Mutational analysis of a minibinder modelled against COA7

The target is COA7 from Flustrina, possibly a single domain of it, with the sequence: MADYDLSDPKQVETYLRNIETEYSYQCLSEREADGCHRLAEFYSTIKRDDAKGAEIYKQNCDELKYGQSCFSYAAKRVHGKGVDKNPEDGVRYLEKSCEYGFSKGCSNAGISYLAGDRVPRDYEKGIKYLNLACDQGRAEPCSTIGSGYLLGKYGLEKNIKVALNFLEKSCDLGSLTGCIKLSVAYKQGEIVPKNDALALKYRERAEKIDKFKRGDNSVPSISLGKGG

The starting design is a three-helix minibinder of 83 residues: MSESERKKELIILAILNAILKFKKILKSNGGEIDSEKYEKLIKKLVDEIRESASEIFKEMGDFEPYEDIDEFIEEYLSKYLKK

Predicted complex (target, then binder):
Amino acid sequence: MADYDLSDPKQVETYLRNIETEYSYQCLSEREADGCHRLAEFYSTIKRDDAKGAEIYKQNCDELKYGQSCFSYAAKRVHGKGVDKNPEDGVRYLEKSCEYGFSKGCSNAGISYLAGDRVPRDYEKGIKYLNLACDQGRAEPCSTIGSGYLLGKYGLEKNIKVALNFLEKSCDLGSLTGCIKLSVAYKQGEIVPKNDALALKYRERAEKIDKFKRGDNSVPSISLGKGG
Amino acid sequence: MSESERKKELIILAILNAILKFKKILKSNGGEIDSEKYEKLIKKLVDEIRESASEIFKEMGDFEPYEDIDEFIEEYLSKYLKK
Repeated sequence: MADYDLSDPKQVETYLRNIETEYSYQCLSEREADGCHRLAEFYSTIKRDDAKGAEIYKQNCDELKYGQSCFSYAAKRVHGKGVDKNPEDGVRYLEKSCEYGFSKGCSNAGISYLAGDRVPRDYEKGIKYLNLACDQGRAEPCSTIGSGYLLGKYGLEKNIKVALNFLEKSCDLGSLTGCIKLSVAYKQGEIVPKNDALALKYRERAEKIDKFKRGDNSVPSISLGKGG
Repeated sequence: MSESERKKELIILAILNAILKFKKILKSNGGEIDSEKYEKLIKKLVDEIRESASEIFKEMGDFEPYEDIDEFIEEYLSKYLKK
């Protein structure tokens, strides 16, 4: 929408209305799942209409099986935003989110079963969901599973070789935490044989990740004005 | 569009909507308001944007808490909030 003067309130109002119209067309006329999701986001986060946002997220999850909408609806059920608070139902929608391919649904369902604060604790289910998230490239689930094998947590028996494989995958996926855990493990030499070269390798990897995140933490340039 | 780009797009839309509300309030006061009342309105504008950003992060499940949203808000307010 490069043709709008966004310093002009009249043109801002027109711009926002056109966005709503476009998302409504994509959702209601074209029945596009990502269009419905964007429409729900608009109502929920821009218009601050939690009930309408939740209704659209739920329909998009249930009818179009859009995993990201399942996740957003789960958040509203867990916190009671626009719907009655029901954390257990929220976890059911996190499971649907995971089933429909949204890896954050897998991560959050896994964490919920490990913690047992939203559903009865179930380590087997929790680890199953975290493995799905790790396989889909989410770094923190890999680190969580790795720590579980390293320390004998979450119903896992200690297995140093398996733990290191998960932590290495976490580090390769860009987890600062995963890289640091590997560096410390090789530096201390208590859980694995001491290896200063590997400790340094993973330390340097962590520093590169940390430097990259600081350098890329700049505000994005978005062409919403005339010049765009 | 990446998830990061979509999140930033939603925050910018929230900023634009908040500025729209703010300018409507200024217009209803004849466009003139003392500096103390103006500062109170600016604080409410910023608080509204922060609240919208918090909801966006919550709904998108963002686990990276270190984004400096305040600098982002200030940049875009100065860009789109003309006197």

The site is largely helical. Binder helix 1 lies along a hydrophobic patch formed by target L6, V12, Y15, L16, I19 and I46, bordered by the charged E13, R38 and E41. Helix 2 faces a more polar stretch of the target that includes T45, R48, K76, K81 and K104, while helix 3 meets target L6 and the segment around V219. Every structure and effect reported here rests on a computer model's assessment of the interface, not on measurement. Mutations always refer to the binder, and each round is built on, and compared with, the best design so far.

1. With L13K and E51N, predicted affinity falls. The lysine keeps the leucine's neighbours, target Y15, I19 and I46, but brings a charge into a hydrophobic patch, which is probably costly. On helix 2, the neutral asparagine gives up the salt bridge to target R48. The pose shifts, and both mutations are dropped.

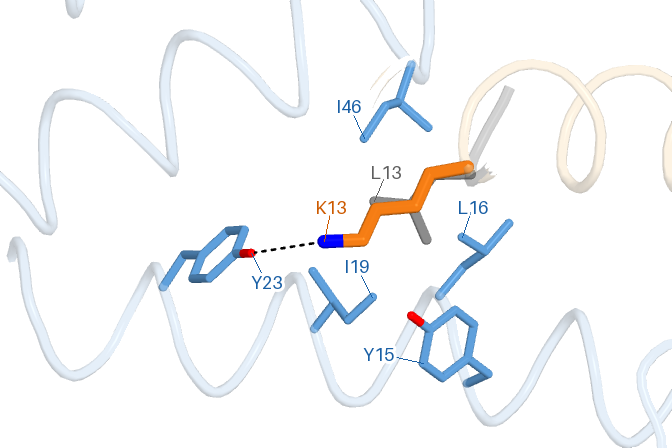
L13K beside target Y15, I19 and I46, with the old side chain in gray, the new one in orange and target residues in blue. Here and below, any dashes link polar atoms that lie close in one sampled model; the description keeps to bonds found in a majority of the models.

2. The pair A14L and K82S is predicted to be harmful. Leucine rests against target I46, which the alanine only grazes, while serine loses the contact that the lysine, near the binder's C-terminus, makes with target S7. Either that loss matters or position 14 has little room for bulk.

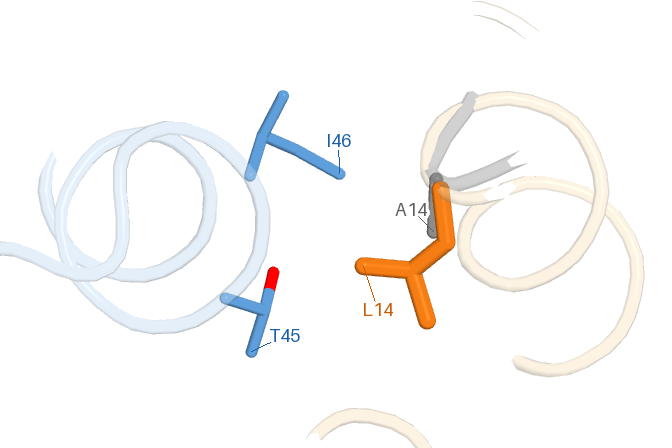
A14L with target T45 and I46.

3. L16F and F72W make the modelled interaction much weaker, and no reliable binding arrangement emerges. Before mutation, binder L16 nestles among target L6, V12 and Y15, and binder F72 lies on target V219 and P220. Both replacements are hydrophobic but larger, so crowding is a plausible cause.

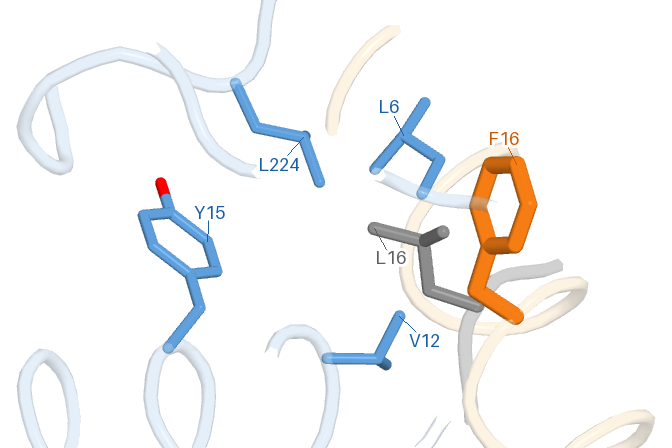
L16F with target L6, V12 and Y15.

4. Under R6M and E55L, predicted affinity decreases sharply, and the model cannot place the binder with confidence. The arginine on helix 1 forms a hydrogen bond to target Y23 and a salt bridge to target E41, despite lying against the like-charged target R38. The glutamate on helix 2 pairs with target K81. Neither nonpolar replacement can supply these interactions.

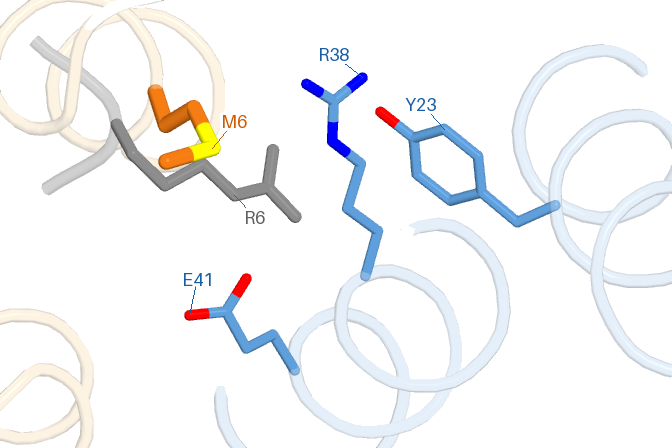
R6M with target Y23, R38 and E41.

5. The variant carrying K8Y and E59H ranks lower, with an uncertain pose. The original lysine touches target P220. The glutamate, on helix 2, makes hydrogen bonds to target S44 and Y57 and a salt bridge to target K76. Histidine lacks the negative charge and may fit this spot poorly, although the tyrosine could equally be responsible.

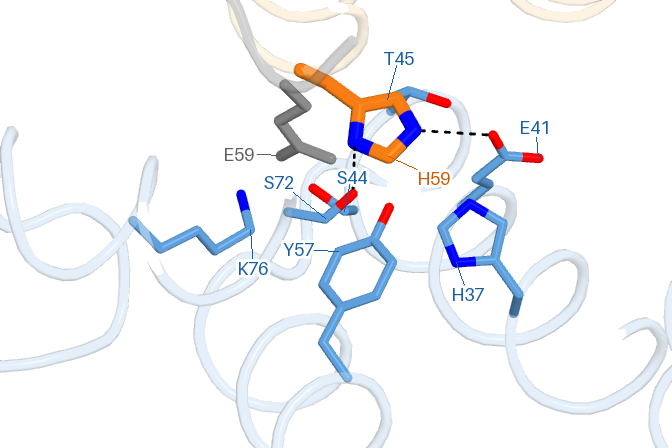
E59H with target S44, Y57, S72 and K76.

6. S52A and Y80F lower predicted affinity and leave the binder's placement in doubt. Each removes only a hydroxyl group. The serine on helix 2 just brushes target T45 and R48, and the tyrosine on helix 3 leans on target L6, as phenylalanine should also be able to do. These contacts do not explain the result.

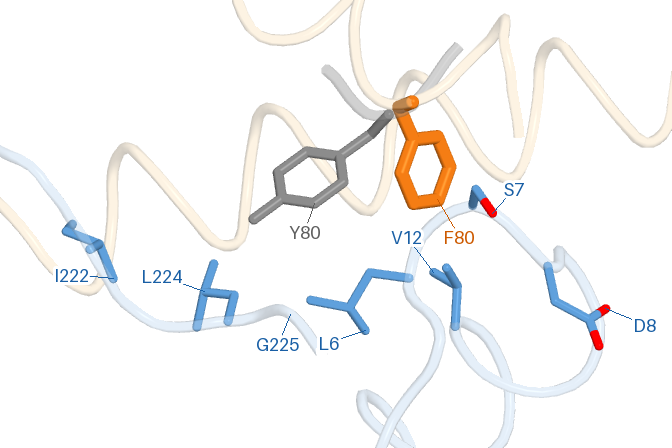
Y80F laid onto the earlier design's pose, with target L6, S7 and V12.

7. With A14V and G61E, the modelled interaction gets weaker. Valine reaches target T45 and I46, whereas the glutamate, replacing a loop glycine near target F71 and K104, finds no lasting partner. The pose shifts, and binder E59 trades its hydrogen bonds to target S44 and Y57 for a salt bridge to target K104. As in round 2, extra contact at position 14 brings no net benefit, though the loop may also miss its flexible glycine.

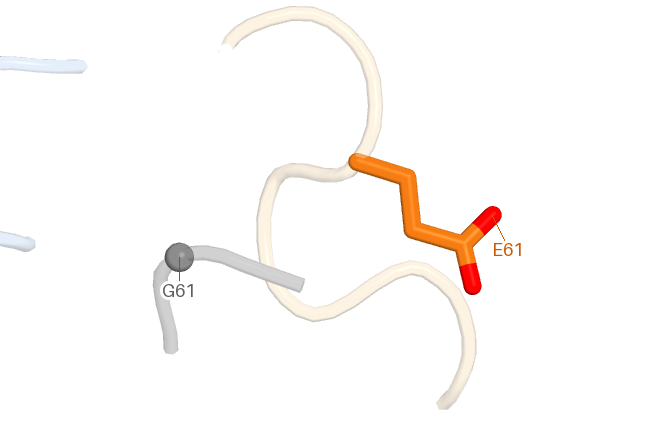
G61E, with the old binder laid onto the new pose and no target residue near enough to draw.

8. R6Q and E51Q are predicted to be very harmful, and the model settles on no dependable pose. Glutamine can form hydrogen bonds but cannot replace the salt bridges to target E41 and R48. Both variants lacking binder R6 fare very badly, which suggests that the arginine matters, though neither changes it alone.

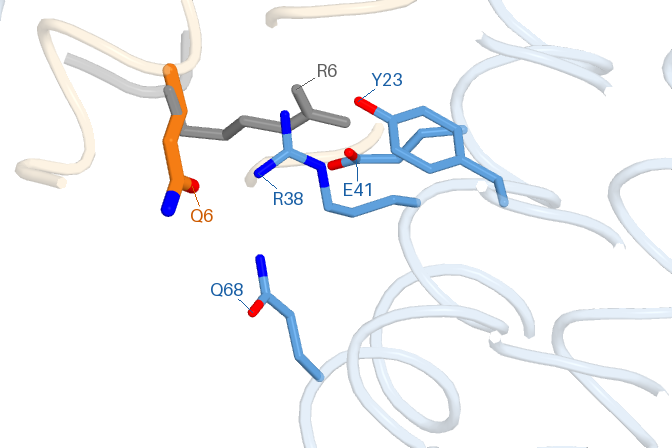
R6Q with target Y23, R38 and E41.

9. Predicted affinity falls with E3F and E75L. At the start of helix 1, phenylalanine abandons a salt bridge to target K104 and scarcely reaches that residue. On helix 3, leucine turns a glancing contact with target V219 into closer packing, apparently too little compensation. The starting design remains the best design so far.

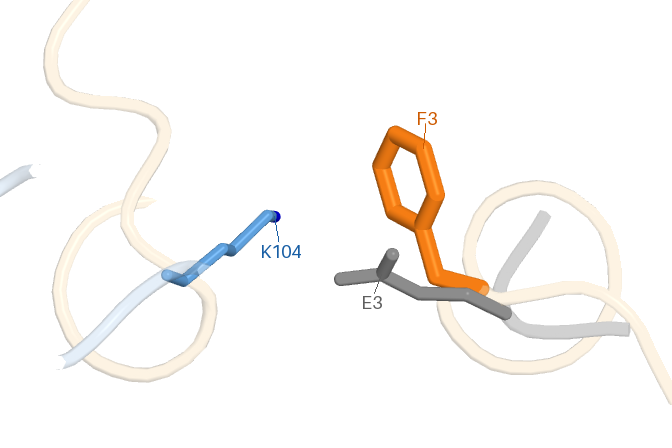
E3F with target K104.

10. I42E and S78K raise predicted affinity, and both are carried forward. Neither position, on helices 2 and 3 respectively, has a persistent target contact before or after, so contacts offer no explanation. Glutamate and lysine suit solvent-facing helix surfaces, and an indirect effect on the binder's fold is possible.

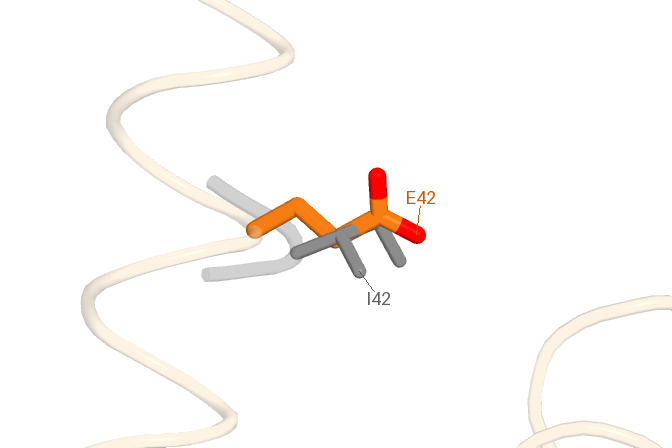
I42E, with no target residue close enough to draw.

11. K24Y and E59L are predicted to be harmless, leaving the ranking about level. Tyrosine loses the salt bridge from helix 1 to target E13. Leucine gives up the glutamate's polar side-chain contacts, but keeps the backbone hydrogen bond to target S72, packs against target S72 and K76, and removes a negative charge from near target D50. Losses and gains may cancel, and the pair is not kept.

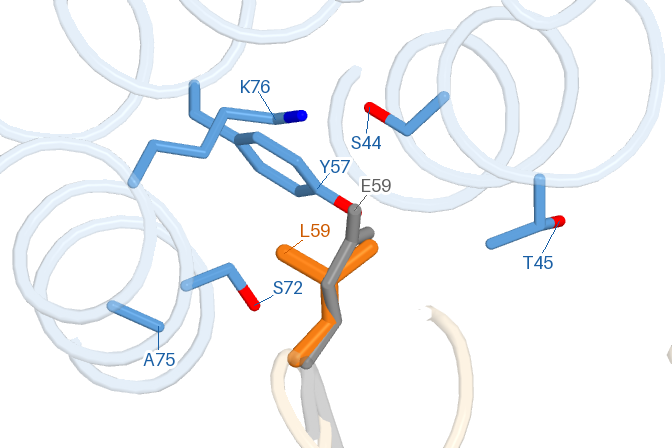
E59L with target S44, Y57, S72 and K76.

12. When E59L is combined with M60R, the modelled interaction gets stronger. Leucine packs as in round 11. The arginine preserves methionine's backbone hydrogen bond to target K104 and adds a salt bridge to target E41. Helix 2 also gains contacts with target T45 and R48, while binder E3 loses its bridge to target K104. The new charge pair is a likely contributor, but M60R is not tested alone. Both mutations are retained.

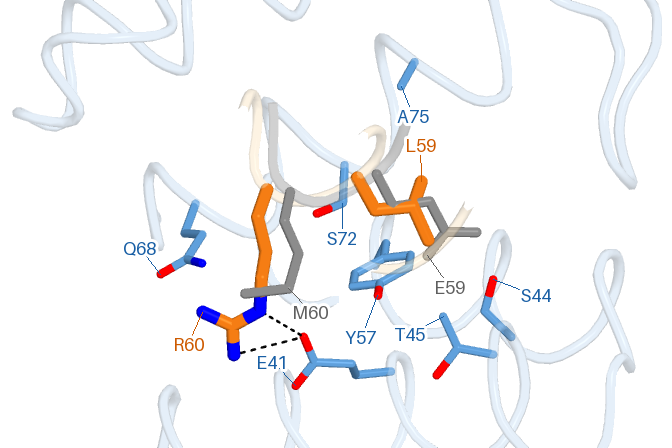
E59L and M60R with target E41, S44, T45, Y57 and S72.

13. D62G and Y80D cause a steep fall in predicted affinity, with no trustworthy pose. In the best design so far, the loop aspartate pairs with target K104 and the tyrosine covers target L6. Glycine removes the charge pair, and the new aspartate would offer a charge to a hydrophobic partner. Either could account for the fall.

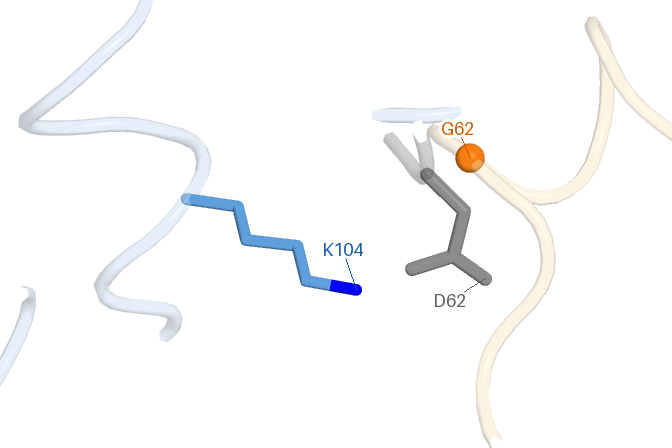
D62G laid onto the earlier design's pose, with target K104.

14. The design with K24R and D68E ranks lower, although both mutations conserve charge. Arginine maintains the salt bridge to target E13, but the longer glutamate on helix 3 loses the aspartate's hydrogen bond to the backbone of target V219. The pose shifts, and helix 1 loses packing against target Y15 and I19. Side-chain length appears to matter as well as charge.

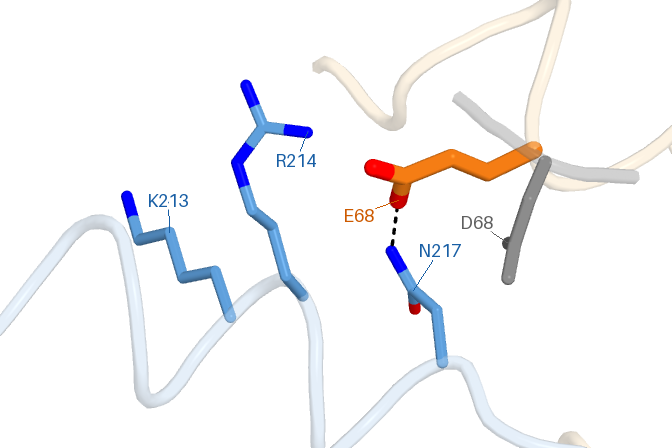
D68E, with the old binder laid onto the new pose, and target K213, R214 and N217.

15. With L13M and E48D, predicted affinity increases, and both join the best design so far. In a shifted pose, methionine keeps target I19 and I46 as neighbours and also reaches target L16 and F42. Flexible like the lysine of round 1 but uncharged, it probably suits this patch better. On helix 2, aspartate retains the salt bridge to target R48 and adds a backbone hydrogen bond to it, so the gain may be shared.

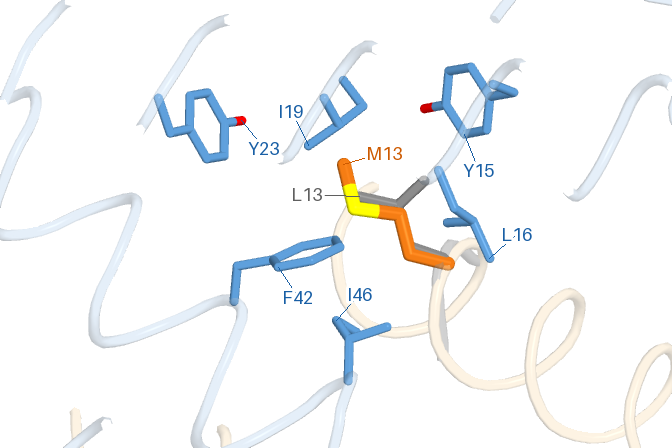
L13M with target Y15, L16, I19, F42 and I46.

16. E9Y and Y66R weaken the modelled interaction. The new tyrosine on helix 1 lies against target M1 and forms a hydrogen bond to target Y15, both of which the glutamate hardly reaches. In the loop, however, arginine loses the old tyrosine's packing on target V219. The pose moves and binder L16 parts from target Y15, so the lost hydrophobic contacts may outweigh the additions.

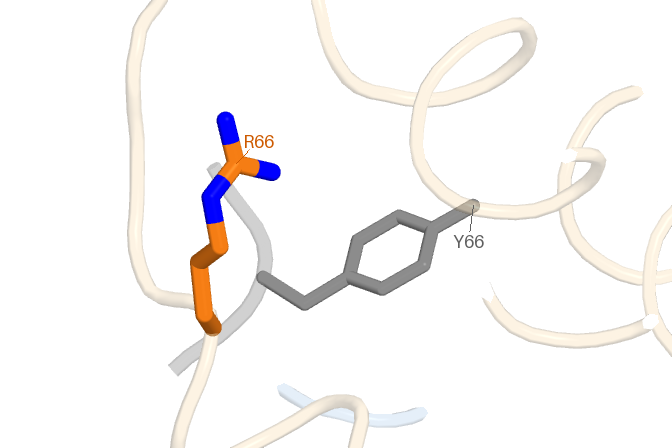
Y66R, with the old binder laid onto the new pose and no target residue within drawing range.

17. D48A and D70T together rank lower. Alanine forfeits both the salt bridge and the backbone hydrogen bond to target R48. On helix 3, threonine gains a contact with target P220, but the pose shifts and binder F72 leaves target I222. The result is consistent with a preference for an acidic residue opposite target R48.

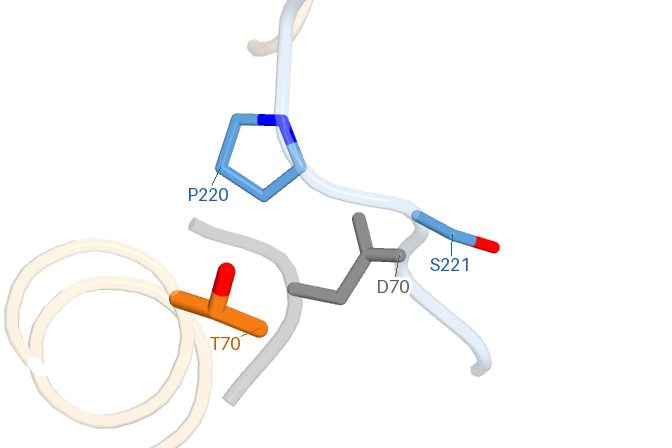
D70T, with the old binder laid onto the new pose, and target P220 and S221.

18. N17Y and A53V are predicted to be helpful, and both are kept. On helix 1, tyrosine gives up the asparagine's hydrogen bond to the backbone of target I46, but still packs against target L16 and I46 and extends to target K47. A broad ring plausibly suits this edge of the hydrophobic patch. Position 53 has no stable target contact as either residue, although an indirect contribution from valine cannot be excluded.

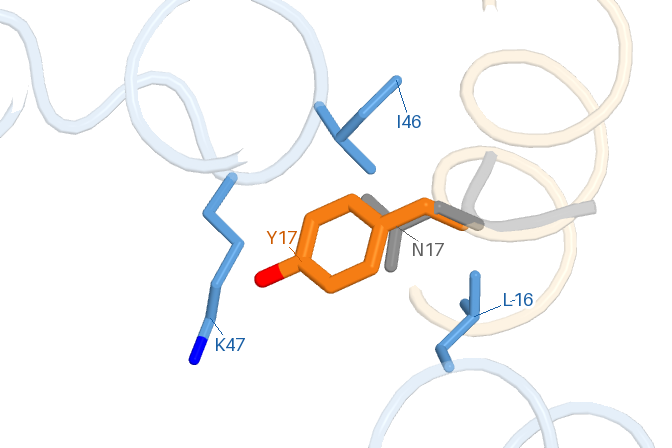
N17Y with target L16, I46 and K47.

The best design overall is that of round 18, which carries L13M, N17Y, I42E, E48D, A53V, E59L, M60R and S78K. It ranks far higher than the starting design, and its interface is predicted with confidence. Its sequence is: MSESERKKELIIMAILYAILKFKKILKSNGGEIDSEKYEKLEKKLVDDIRESVSEIFKLRGDFEPYEDIDEFIEEYLKKYLKK

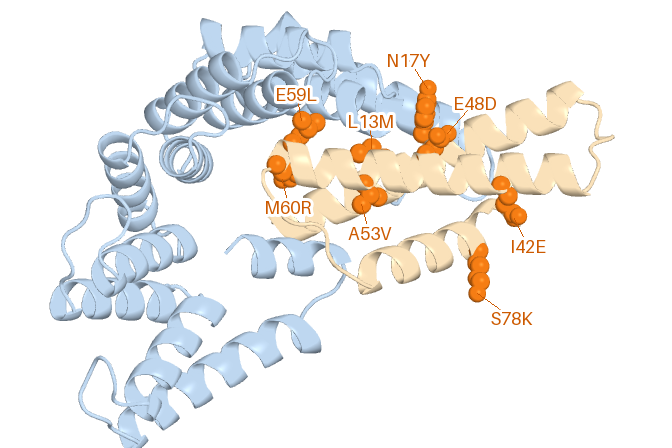
The whole final complex, with the target in pale blue, the binder in pale orange and side chains that differ from the start as orange spheres.

Because the mutations come in pairs, the preferences of this target are inferences. The predictions favor a hydrophobic face on binder helix 1, with methionine at 13 reaching target I19, F42 and I46, leucine at 16 and 20 around target V12, and tyrosine at 17 over target I46 and K47. Further along the binder, they favor leucine at 59 against target S72 and K76, phenylalanine at 72 on target V219, and tyrosine at 80 on target L6.

Around this packing, the predictions favor complementary charges: arginines at binder positions 6 and 60 for target E41, acidic residues at 48 and 51 near target R48, glutamate at 55 for target K81, and aspartate at 62 for target K104. They disfavor variants that neutralize these charges, put a charge at 13 or 80, enlarge 16 and 72 together, or add bulk at 14. New peripheral contacts repeatedly fail to raise predicted affinity when established ones are lost alongside them.